# Minibinder substitutions against a Rhodobiaceae MaoC-like dehydratase domain protein

The target was the "N-terminal of MaoC-like dehydratase" domain-containing protein from Rhodobiaceae bacterium.

Target sequence: MLNLNAINYEFPGDSFIIDKKTNELVSLSTGKQTSINIDNNDSHQIFSLIAMSHSGISLDELFKLLDFDVSKGPMLGQCDISFNSKIMLNQKYDVKGRIISLDHKKSKKIGDIDIVKFVVEIILEKEKIVSAEYTLILPC

Starting binder: GEVPIIVDFRRENGRWYAYARKEGEEESAVIELPSNQTEESLFRSTAELAELSGLDHARIFLALLFFFGRNPEKIDSFTVTVLPPDYDY

Modelled complex:
């Protein structure tokens, strides 16, 4: 069902900057009183998600690449985030990503599903600063 | 234990709405989404929907981000389910 040739597909990539206004909006969206401390786990997820929007691939393009019928209702699983360094305000970062695995499973709770994992990485001068692994659960 | 969160996006009379609920519940918190899909509107809509629903902000943000990755002119609805950590699938 899914396109198995999508394994190891490298996203086009792009770059982004987190400015002061964006950092303040993270506090608003996380419900925290302050968000300038990017070591907070909720803040880590938001910065990782912002980076995904700069991966160079839209969600529509990703589903088309995967040959997924969106009417089946995609599910979002765990996002595993690793930090090697803190994200700094007003610093330009590069974003890279790729599809790392495609698996098929019969789930007792959901039925037949495809499990897609992809990684999105925030990079400064060839060093990986943040790595976020996303899991998509896609009903067949 | 936590349960899945379901966010339904629906176009009604030319306007987009987001309906958020826990799986198994009938009633949803609902907000109207702004016509301009910007990062600022994403953050503000997340805060509004998460506060109104009482659901986890990061999971609401992820669902809205996924909707913003769709072309709203090509669809009338979109449903995203956000699973809890360690969900046994």
């Amino acid at each position: 069902m899914l396109n198995l040739n999508a394994i190891n597909y490298e996203f086009p990539g792009d770059s982004f900057i987190i400015d002061k206004k964006t950092n303040e909006l993270v506090s608003l969206s996380t419900g925290k009183q302050t968000s300038i401390n990017i070591d907070n786990n909720d803040s880590h997820q938001i910065f990782s998600l912002i980076a995904m929007s700069h991966s160079g691939i839209s969600l529509d393009e990703l589903f088309k690449l995967l040959d997924f019928d969106v009417s089946k209702g995609p599910m979002l699983g765990q996002c595993d985030i690793s930090f090697n360094s803190k994200i700094m305000l007003n610093q330009k970062y590069d974003v890279k990503g790729r599809i790392i695995s495609l698996d098929h499973k019969k789930s007792k709770k959901i039925g037949d599903i495809d499990i897609v994992k992809f990684v999105v990485e925030i990079i400064l001068e060839k060093e990986k600063i943040v790595s976020a692994e996303y899991t998509l659960i896609l009903p067949c | 234990g936590e349960v899945p969160i379901i966010v339904d996006f629906r176009r009604e009379n030319g306007r987009w709405y987001a309906y958020a609920r826990k799986e198994g519940e009938e009633e949803s918190a609902v907000i109207e989404l702004p016509s301009n899909q910007t990062e600022e509107s994403l953050f503000r809509s997340t805060a509004e929907l998460a506060e109104l629903s009482g659901l986890d902000h990061a999971r609401i943000f992820l669902a809205l981000l996924f909707f913003f990755g769709r072309n709203p002119e090509k669809i009338d609805s979109f449903t995203v389910t956000v699973l809890p950590p360690d969900y046994d699938y």

All structures and effects on binding came from computational prediction, and none was measured.

## The binder's helices and their flanks

The first candidate, p.Leu64Ile + p.Asn71Asp, was predicted to be advantageous and became the parent. Binder position 64, in helix 2, had no stable target contact before or after, and loop residue 71 kept its backbone hydrogen bond to target Asp60. The contacts did not explain the gain.

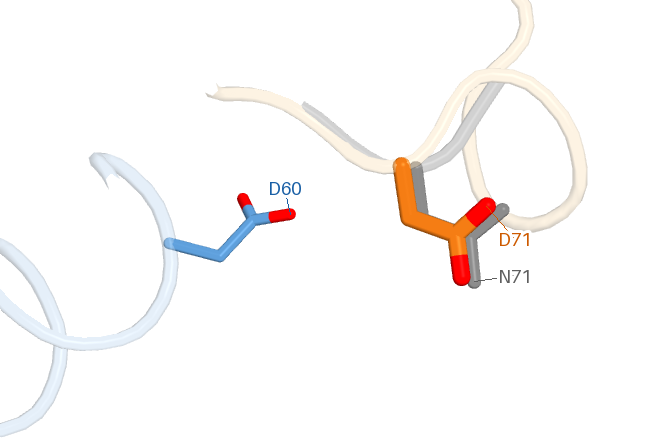
Binder p.Asn71Asp beside target Asp60, with the old side chain in gray, the new one in orange and the target in blue. Throughout, dashed lines are the polar contacts of just the one model drawn; only those that persist from model to model count as bonds in the text.

The pair p.Ile6Val + p.Ser77Ala was predicted to be tolerated, with no real change, so the parent stayed. These positions, in binder strands 1 and 4, made no lasting contact with the target in either form.

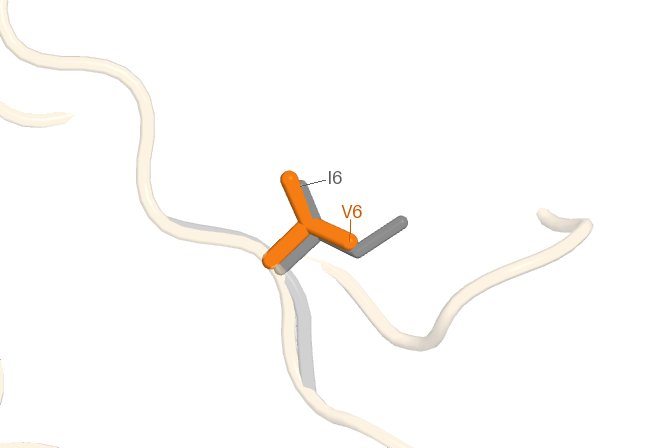
Binder p.Ile6Val, with no target residue near enough to draw.

Predicted binding also held level with p.Ala47Tyr + p.Asp88Glu, which was tolerated but not kept. In binder helix 1, the large tyrosine reached only target Ser29, as alanine had. Binder Glu88 added a backbone hydrogen bond to target Lys109 without evident benefit.

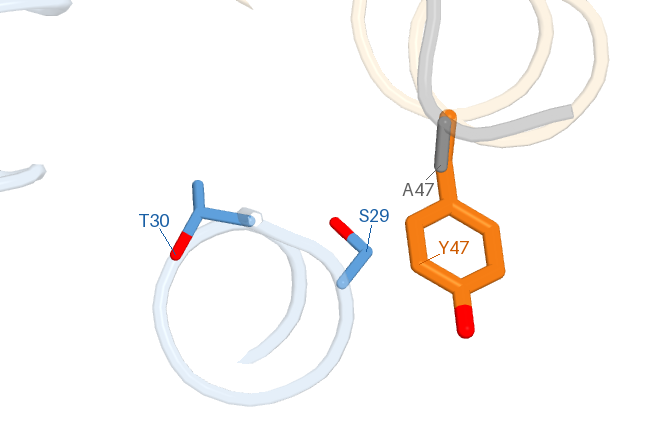
Binder p.Ala47Tyr with target Ser29 and Thr30.

Combining p.Phe43Ile + p.Phe66Val was predicted to be strongly damaging. Binder Phe43, in helix 1, had spanned target Val26, Ser29, Ile46, Phe47 and Ile50, whereas isoleucine met only Leu25 and Val26. In helix 2, binder Val66 retained target Leu59 and Leu76 but fell short of Leu136. Reduced hydrophobic coverage was a likely cause, though neither substitution was isolated.

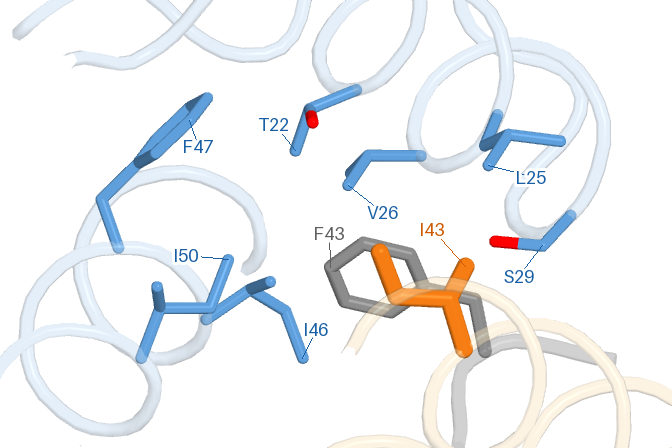
Binder p.Phe43Ile among target Leu25, Val26, Ser29, Ile46, Phe47 and Ile50.

For p.Leu62Thr + p.Tyr87Arg, the predicted effect was again strongly damaging. Binder residue 62, in helix 2, shifted from target Leu49 to Leu76, bringing a hydroxyl into nonpolar surroundings. In the binder's tail, Tyr87 had rested against target Lys109, while the positively charged arginine found no stable partner. Either change could have contributed.

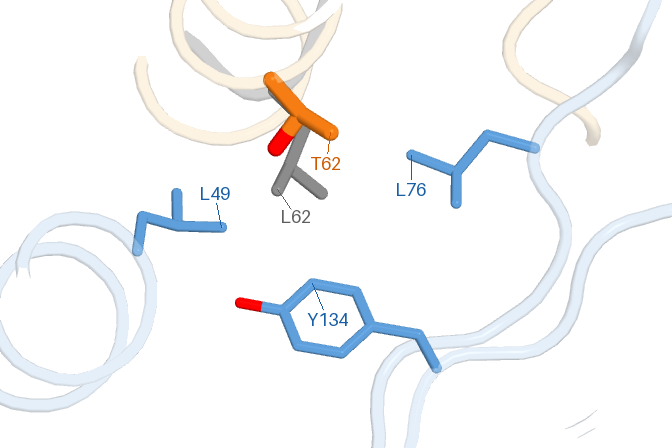
Binder p.Leu62Thr with target Leu49, Leu76 and Tyr134.

## Helix 2, the paired strand and adjoining loops

The candidate p.Phe66Trp + p.Thr81Val was predicted to be damaging. Binder Trp66 reached the same target leucines as phenylalanine, so its bulk brought no new partner. In strand 4, binder Thr81 had formed backbone hydrogen bonds with target Pro74 and Leu76. Valine kept only the bond to Leu76, suggesting weaker strand pairing.

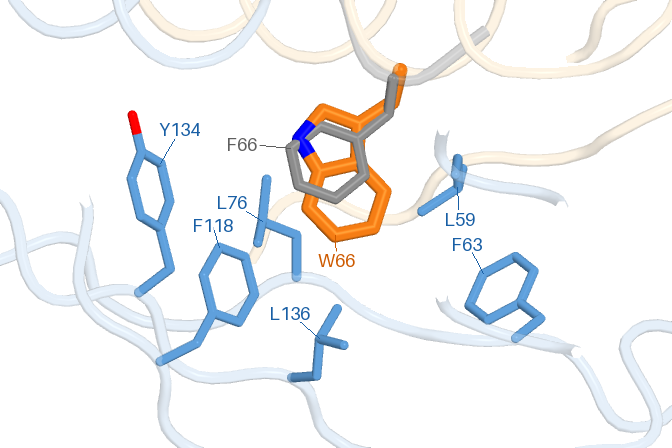
Binder p.Phe66Trp among target Leu59, Phe63, Leu76, Phe118, Tyr134 and Leu136.

A strongly damaging prediction followed for p.Thr81Phe + p.Tyr87Gln. Binder Phe81 still lay against target Met75 but lacked the backbone bond to Pro74, and binder Gln87 let go of target Lys109. Both the strand and the tail therefore appeared less securely attached.

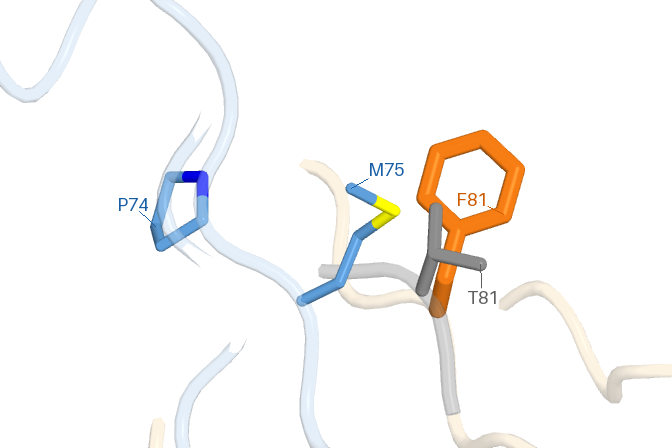
Binder p.Thr81Phe beside target Pro74 and Met75.

With p.Thr81Val + p.Tyr89Phe, the computed effect was damaging. Binder Val81 again lost the bond to target Pro74. At the binder's C terminus, Phe89 kept target Ser107, Ile113 and Ile137 but gave up Ile115 and a backbone hydrogen bond to Lys105. The cost of removing the hydroxyl could not be separated from that of the strand change.

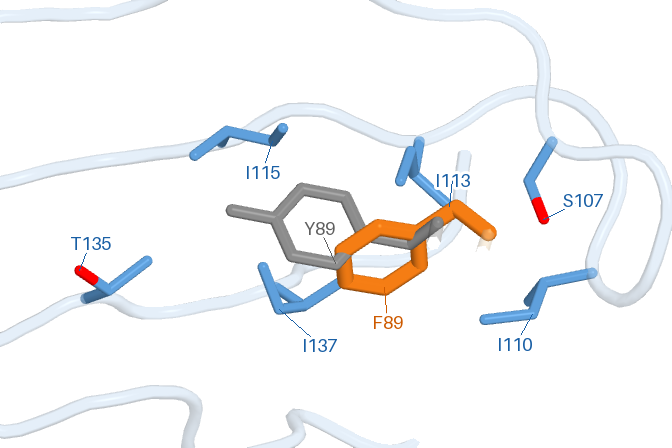
Binder p.Tyr89Phe with target Ser107, Ile113, Ile115 and Ile137.

Next, p.Phe66Ile + p.Leu83Trp was predicted to be severely damaging. Binder Ile66 touched target Leu59 but no longer Leu76 or Leu136. Binder Trp83, just beyond strand 4, held its backbone bond to target Leu76 while trading Gly77 and Ile137 for Lys109 and Ile110. Like valine, isoleucine seemed too short to replace the ring at position 66, although the tryptophan may have shared the blame.

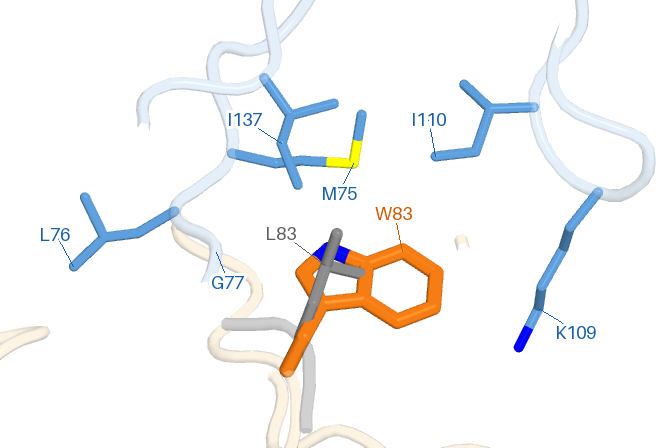
Binder p.Leu83Trp among target Met75, Leu76, Gly77, Lys109, Ile110 and Ile137.

The substitutions p.Leu62Val + p.Thr79Asp were damaging in the prediction. Binder Val62 retained target Leu49 and added Leu76, while binder residue 79 only grazed target Pro74 before and after. These contacts offered no clear explanation.

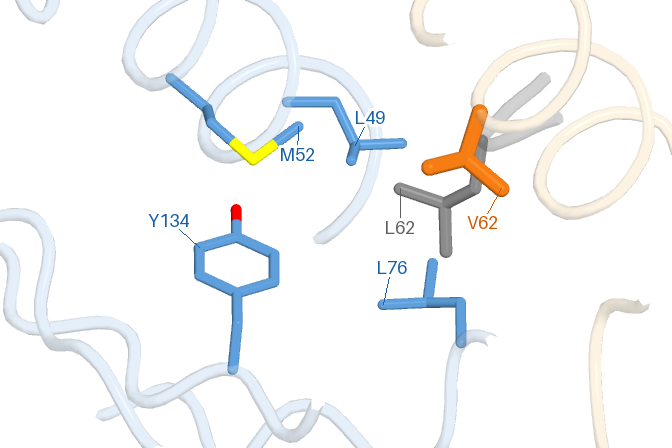
Binder p.Leu62Val with target Leu49, Met52, Leu76 and Tyr134.

Introducing p.Phe66Lys + p.Asp71Val was predicted to be highly damaging. Binder Lys66 hydrogen-bonded to target Ser55 and the backbones of Met52 and Ile57, but left Leu76 and Leu136. Binder Val71 lost the backbone bond to target Asp60. The new polar bonds probably could not offset these losses and the cost of placing a charge at a hydrophobic site.

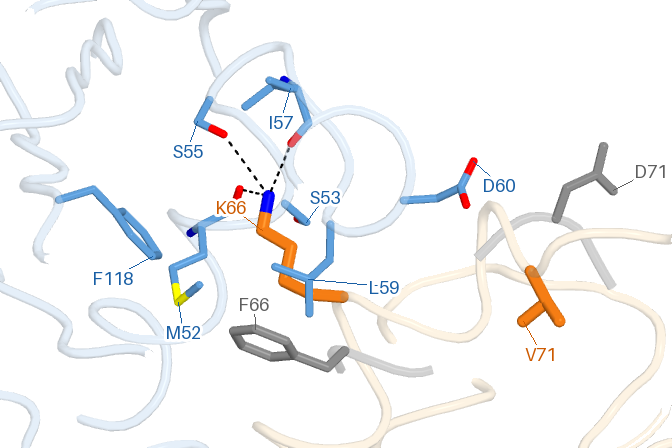
Binder p.Phe66Lys + p.Asp71Val with target Met52, Ser55, Ile57, Leu59 and Asp60.

The candidate p.Thr81Gly + p.Leu83Val was predicted to be tolerated, leaving the parent in place. Binder Gly81 lost contact with target Met75 yet preserved the backbone bonds to Pro74 and Leu76. Binder Val83 kept most of leucine's partners. This suggested that backbone pairing mattered more at position 81 than side-chain contact.

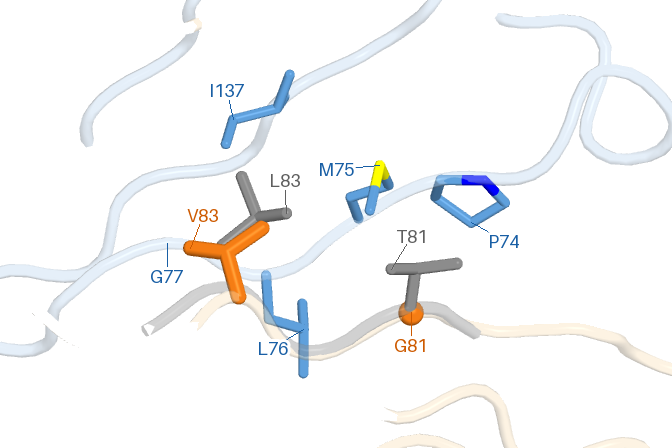
Binder p.Thr81Gly + p.Leu83Val along target Pro74, Met75, Leu76, Gly77 and Ile137.

For p.Ala47Arg + p.Val80Phe, the prediction was advantageous, and this candidate became the parent. Binder Arg47 still touched only target Ser29. In strand 4, binder Val80 had met only target Leu76, whereas phenylalanine also reached Pro74, Met75 and Leu136. Nearby, binder Phe66 gained target Tyr134. Better filling of this hydrophobic patch was the likeliest explanation, although neither substitution was tested alone.

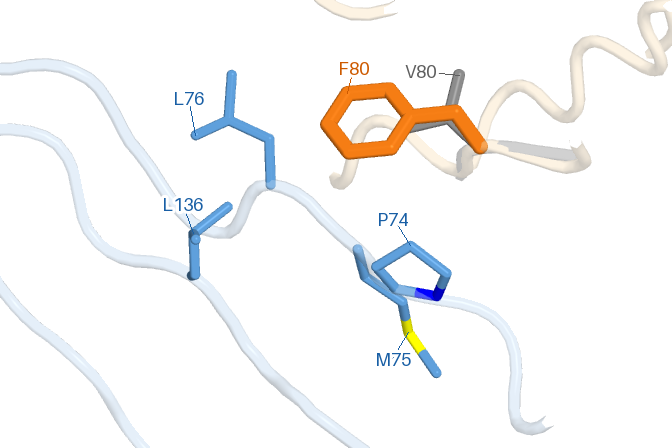
Binder p.Val80Phe with target Pro74, Met75, Leu76 and Leu136.

Against the new parent, p.Leu62Gly + p.Phe80Met was predicted to be damaging. Binder Leu62 had contacted target Leu49 and Leu76, but glycine merely brushed Leu49. Binder Met80 kept the ring's partners except target Leu136. Both substitutions plausibly reduced nonpolar burial, and glycine also tends to destabilize helices.

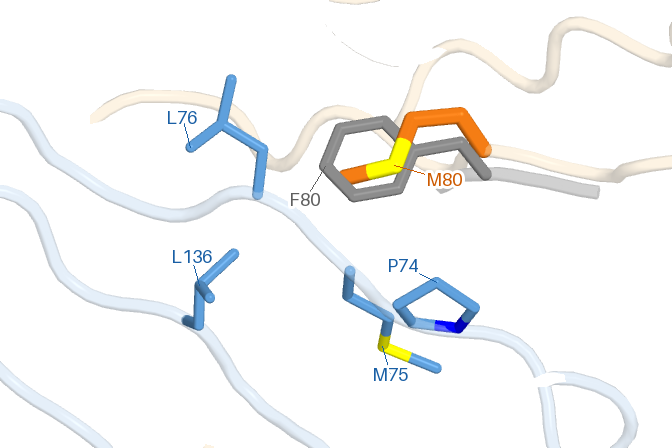
Binder p.Phe80Met beside target Pro74, Met75, Leu76 and Leu136.

## Helix 1, the central patch and the tail

The pair p.Glu39Arg + p.Phe43Leu was tolerated, with about the same predicted binding, and was not adopted. Binder Leu43 kept only target Leu25 and Val26, the same partners isoleucine had reached. Binder Arg39 retained target Ile50 and added hydrogen bonds to Thr22, His54 and the Ile17 backbone. Either arginine compensated, or the ring at position 43 mattered less than its broad contacts implied.

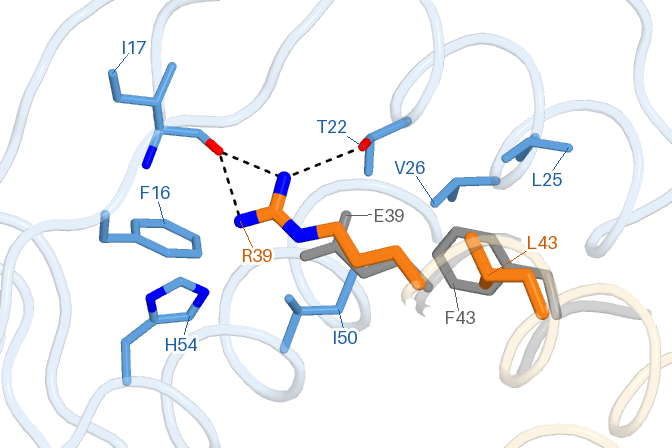
Binder p.Glu39Arg + p.Phe43Leu with target Ile17, Thr22, Leu25, Val26, Ile50 and His54.

Modelling p.Phe66Trp + p.Thr81Trp gave a strongly damaging result. Despite its size, binder Trp66 lost target Met52, Leu76 and Tyr134, keeping Leu59, Phe118 and Leu136. Binder Trp81 lacked the backbone bond to target Pro74, as valine and phenylalanine had. A poorer central fit and looser pairing were both plausible causes.

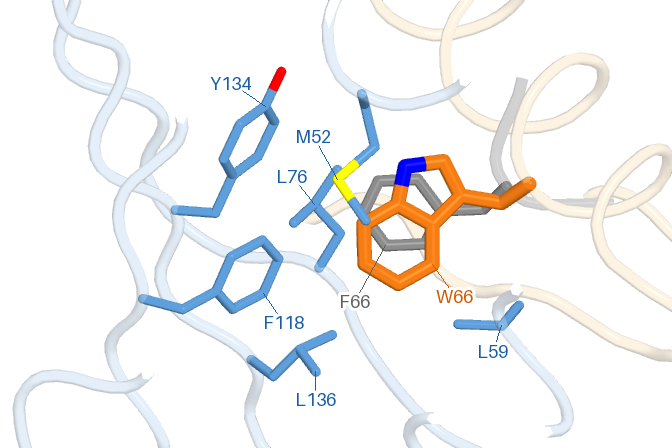
Binder p.Phe66Trp among target Met52, Leu59, Leu76, Phe118, Tyr134 and Leu136.

In the tail, p.Asp88Tyr + p.Tyr89Thr was predicted to be tolerated, and the parent was retained. Binder Thr89 only skimmed the target, but Tyr88 took over target Ile113, Ile115 and Ile137 and hydrogen-bonded to Gln78. A tyrosine could apparently cover this nonpolar surface from either position.

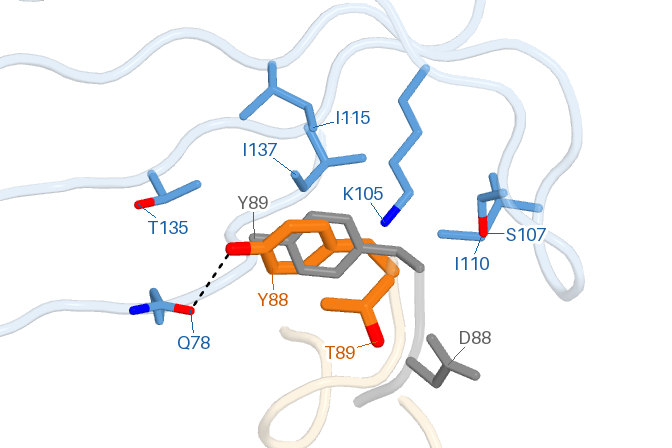
Binder p.Asp88Tyr + p.Tyr89Thr near target Gln78, Ser107, Ile115 and Ile137, with the old binder laid onto the new pose.

Predicted binding was essentially unchanged by p.Glu39Asp + p.Asp88Glu, a tolerated pair that was not carried forward. Both substitutions preserved charge. Binder residue 39 stayed against target Ile50, and binder residue 88 remained in only glancing contact with target Lys109.

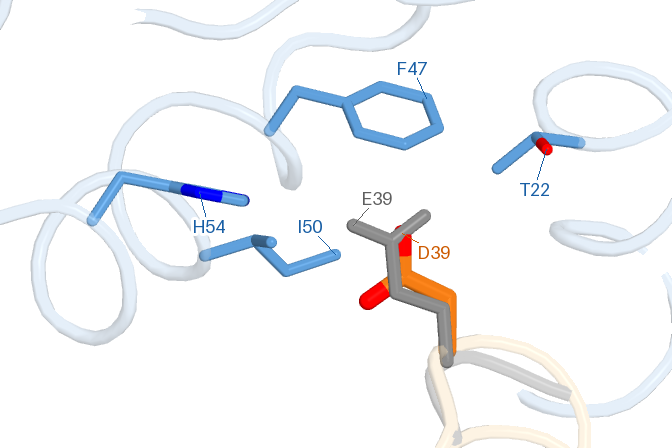
Binder p.Glu39Asp with target Thr22, Phe47, Ile50 and His54.

## The whole interface

The best design carried p.Ala47Arg + p.Leu64Ile + p.Asn71Asp + p.Val80Phe. It was predicted to bind far better than the starting binder, with a confidently modelled interface.

Final binder: GEVPIIVDFRRENGRWYAYARKEGEEESAVIELPSNQTEESLFRSTRELAELSGLDHARIFLAILFFFGRDPEKIDSFTFTVLPPDYDY

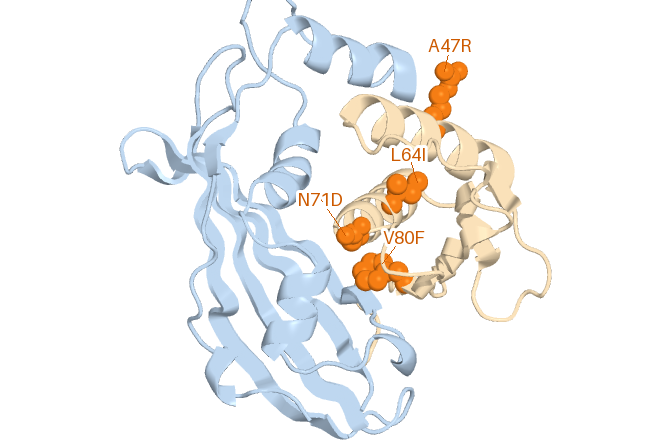
The final complex, with the target in pale blue, the binder in pale orange and side chains that differ from the start as orange spheres.

Because substitutions came in pairs, preferences at single positions remained inferences. The predictions favored phenylalanine at binder positions 66 and 80, covering the hydrophobic patch around target Leu76 and Leu136, with binder Leu62 against target Leu49. They also favored backbone pairing from binder positions 81 and 83 to the target's Pro74 to Leu76 stretch, which threonine or glycine at 81 preserved. At the edges, they favored binder Asp71 beside target Asp60, binder Tyr87 against target Lys109, and a tyrosine at binder position 88 or 89 over the target's isoleucines. Binder position 43 accepted phenylalanine, or leucine when accompanied by Arg39.

The binder changes to avoid, all seen in candidates predicted to be damaging, were smaller, charged or bulkier residues at 66, shorter ones at 62, valine or aromatics at 81, and replacement of Tyr87.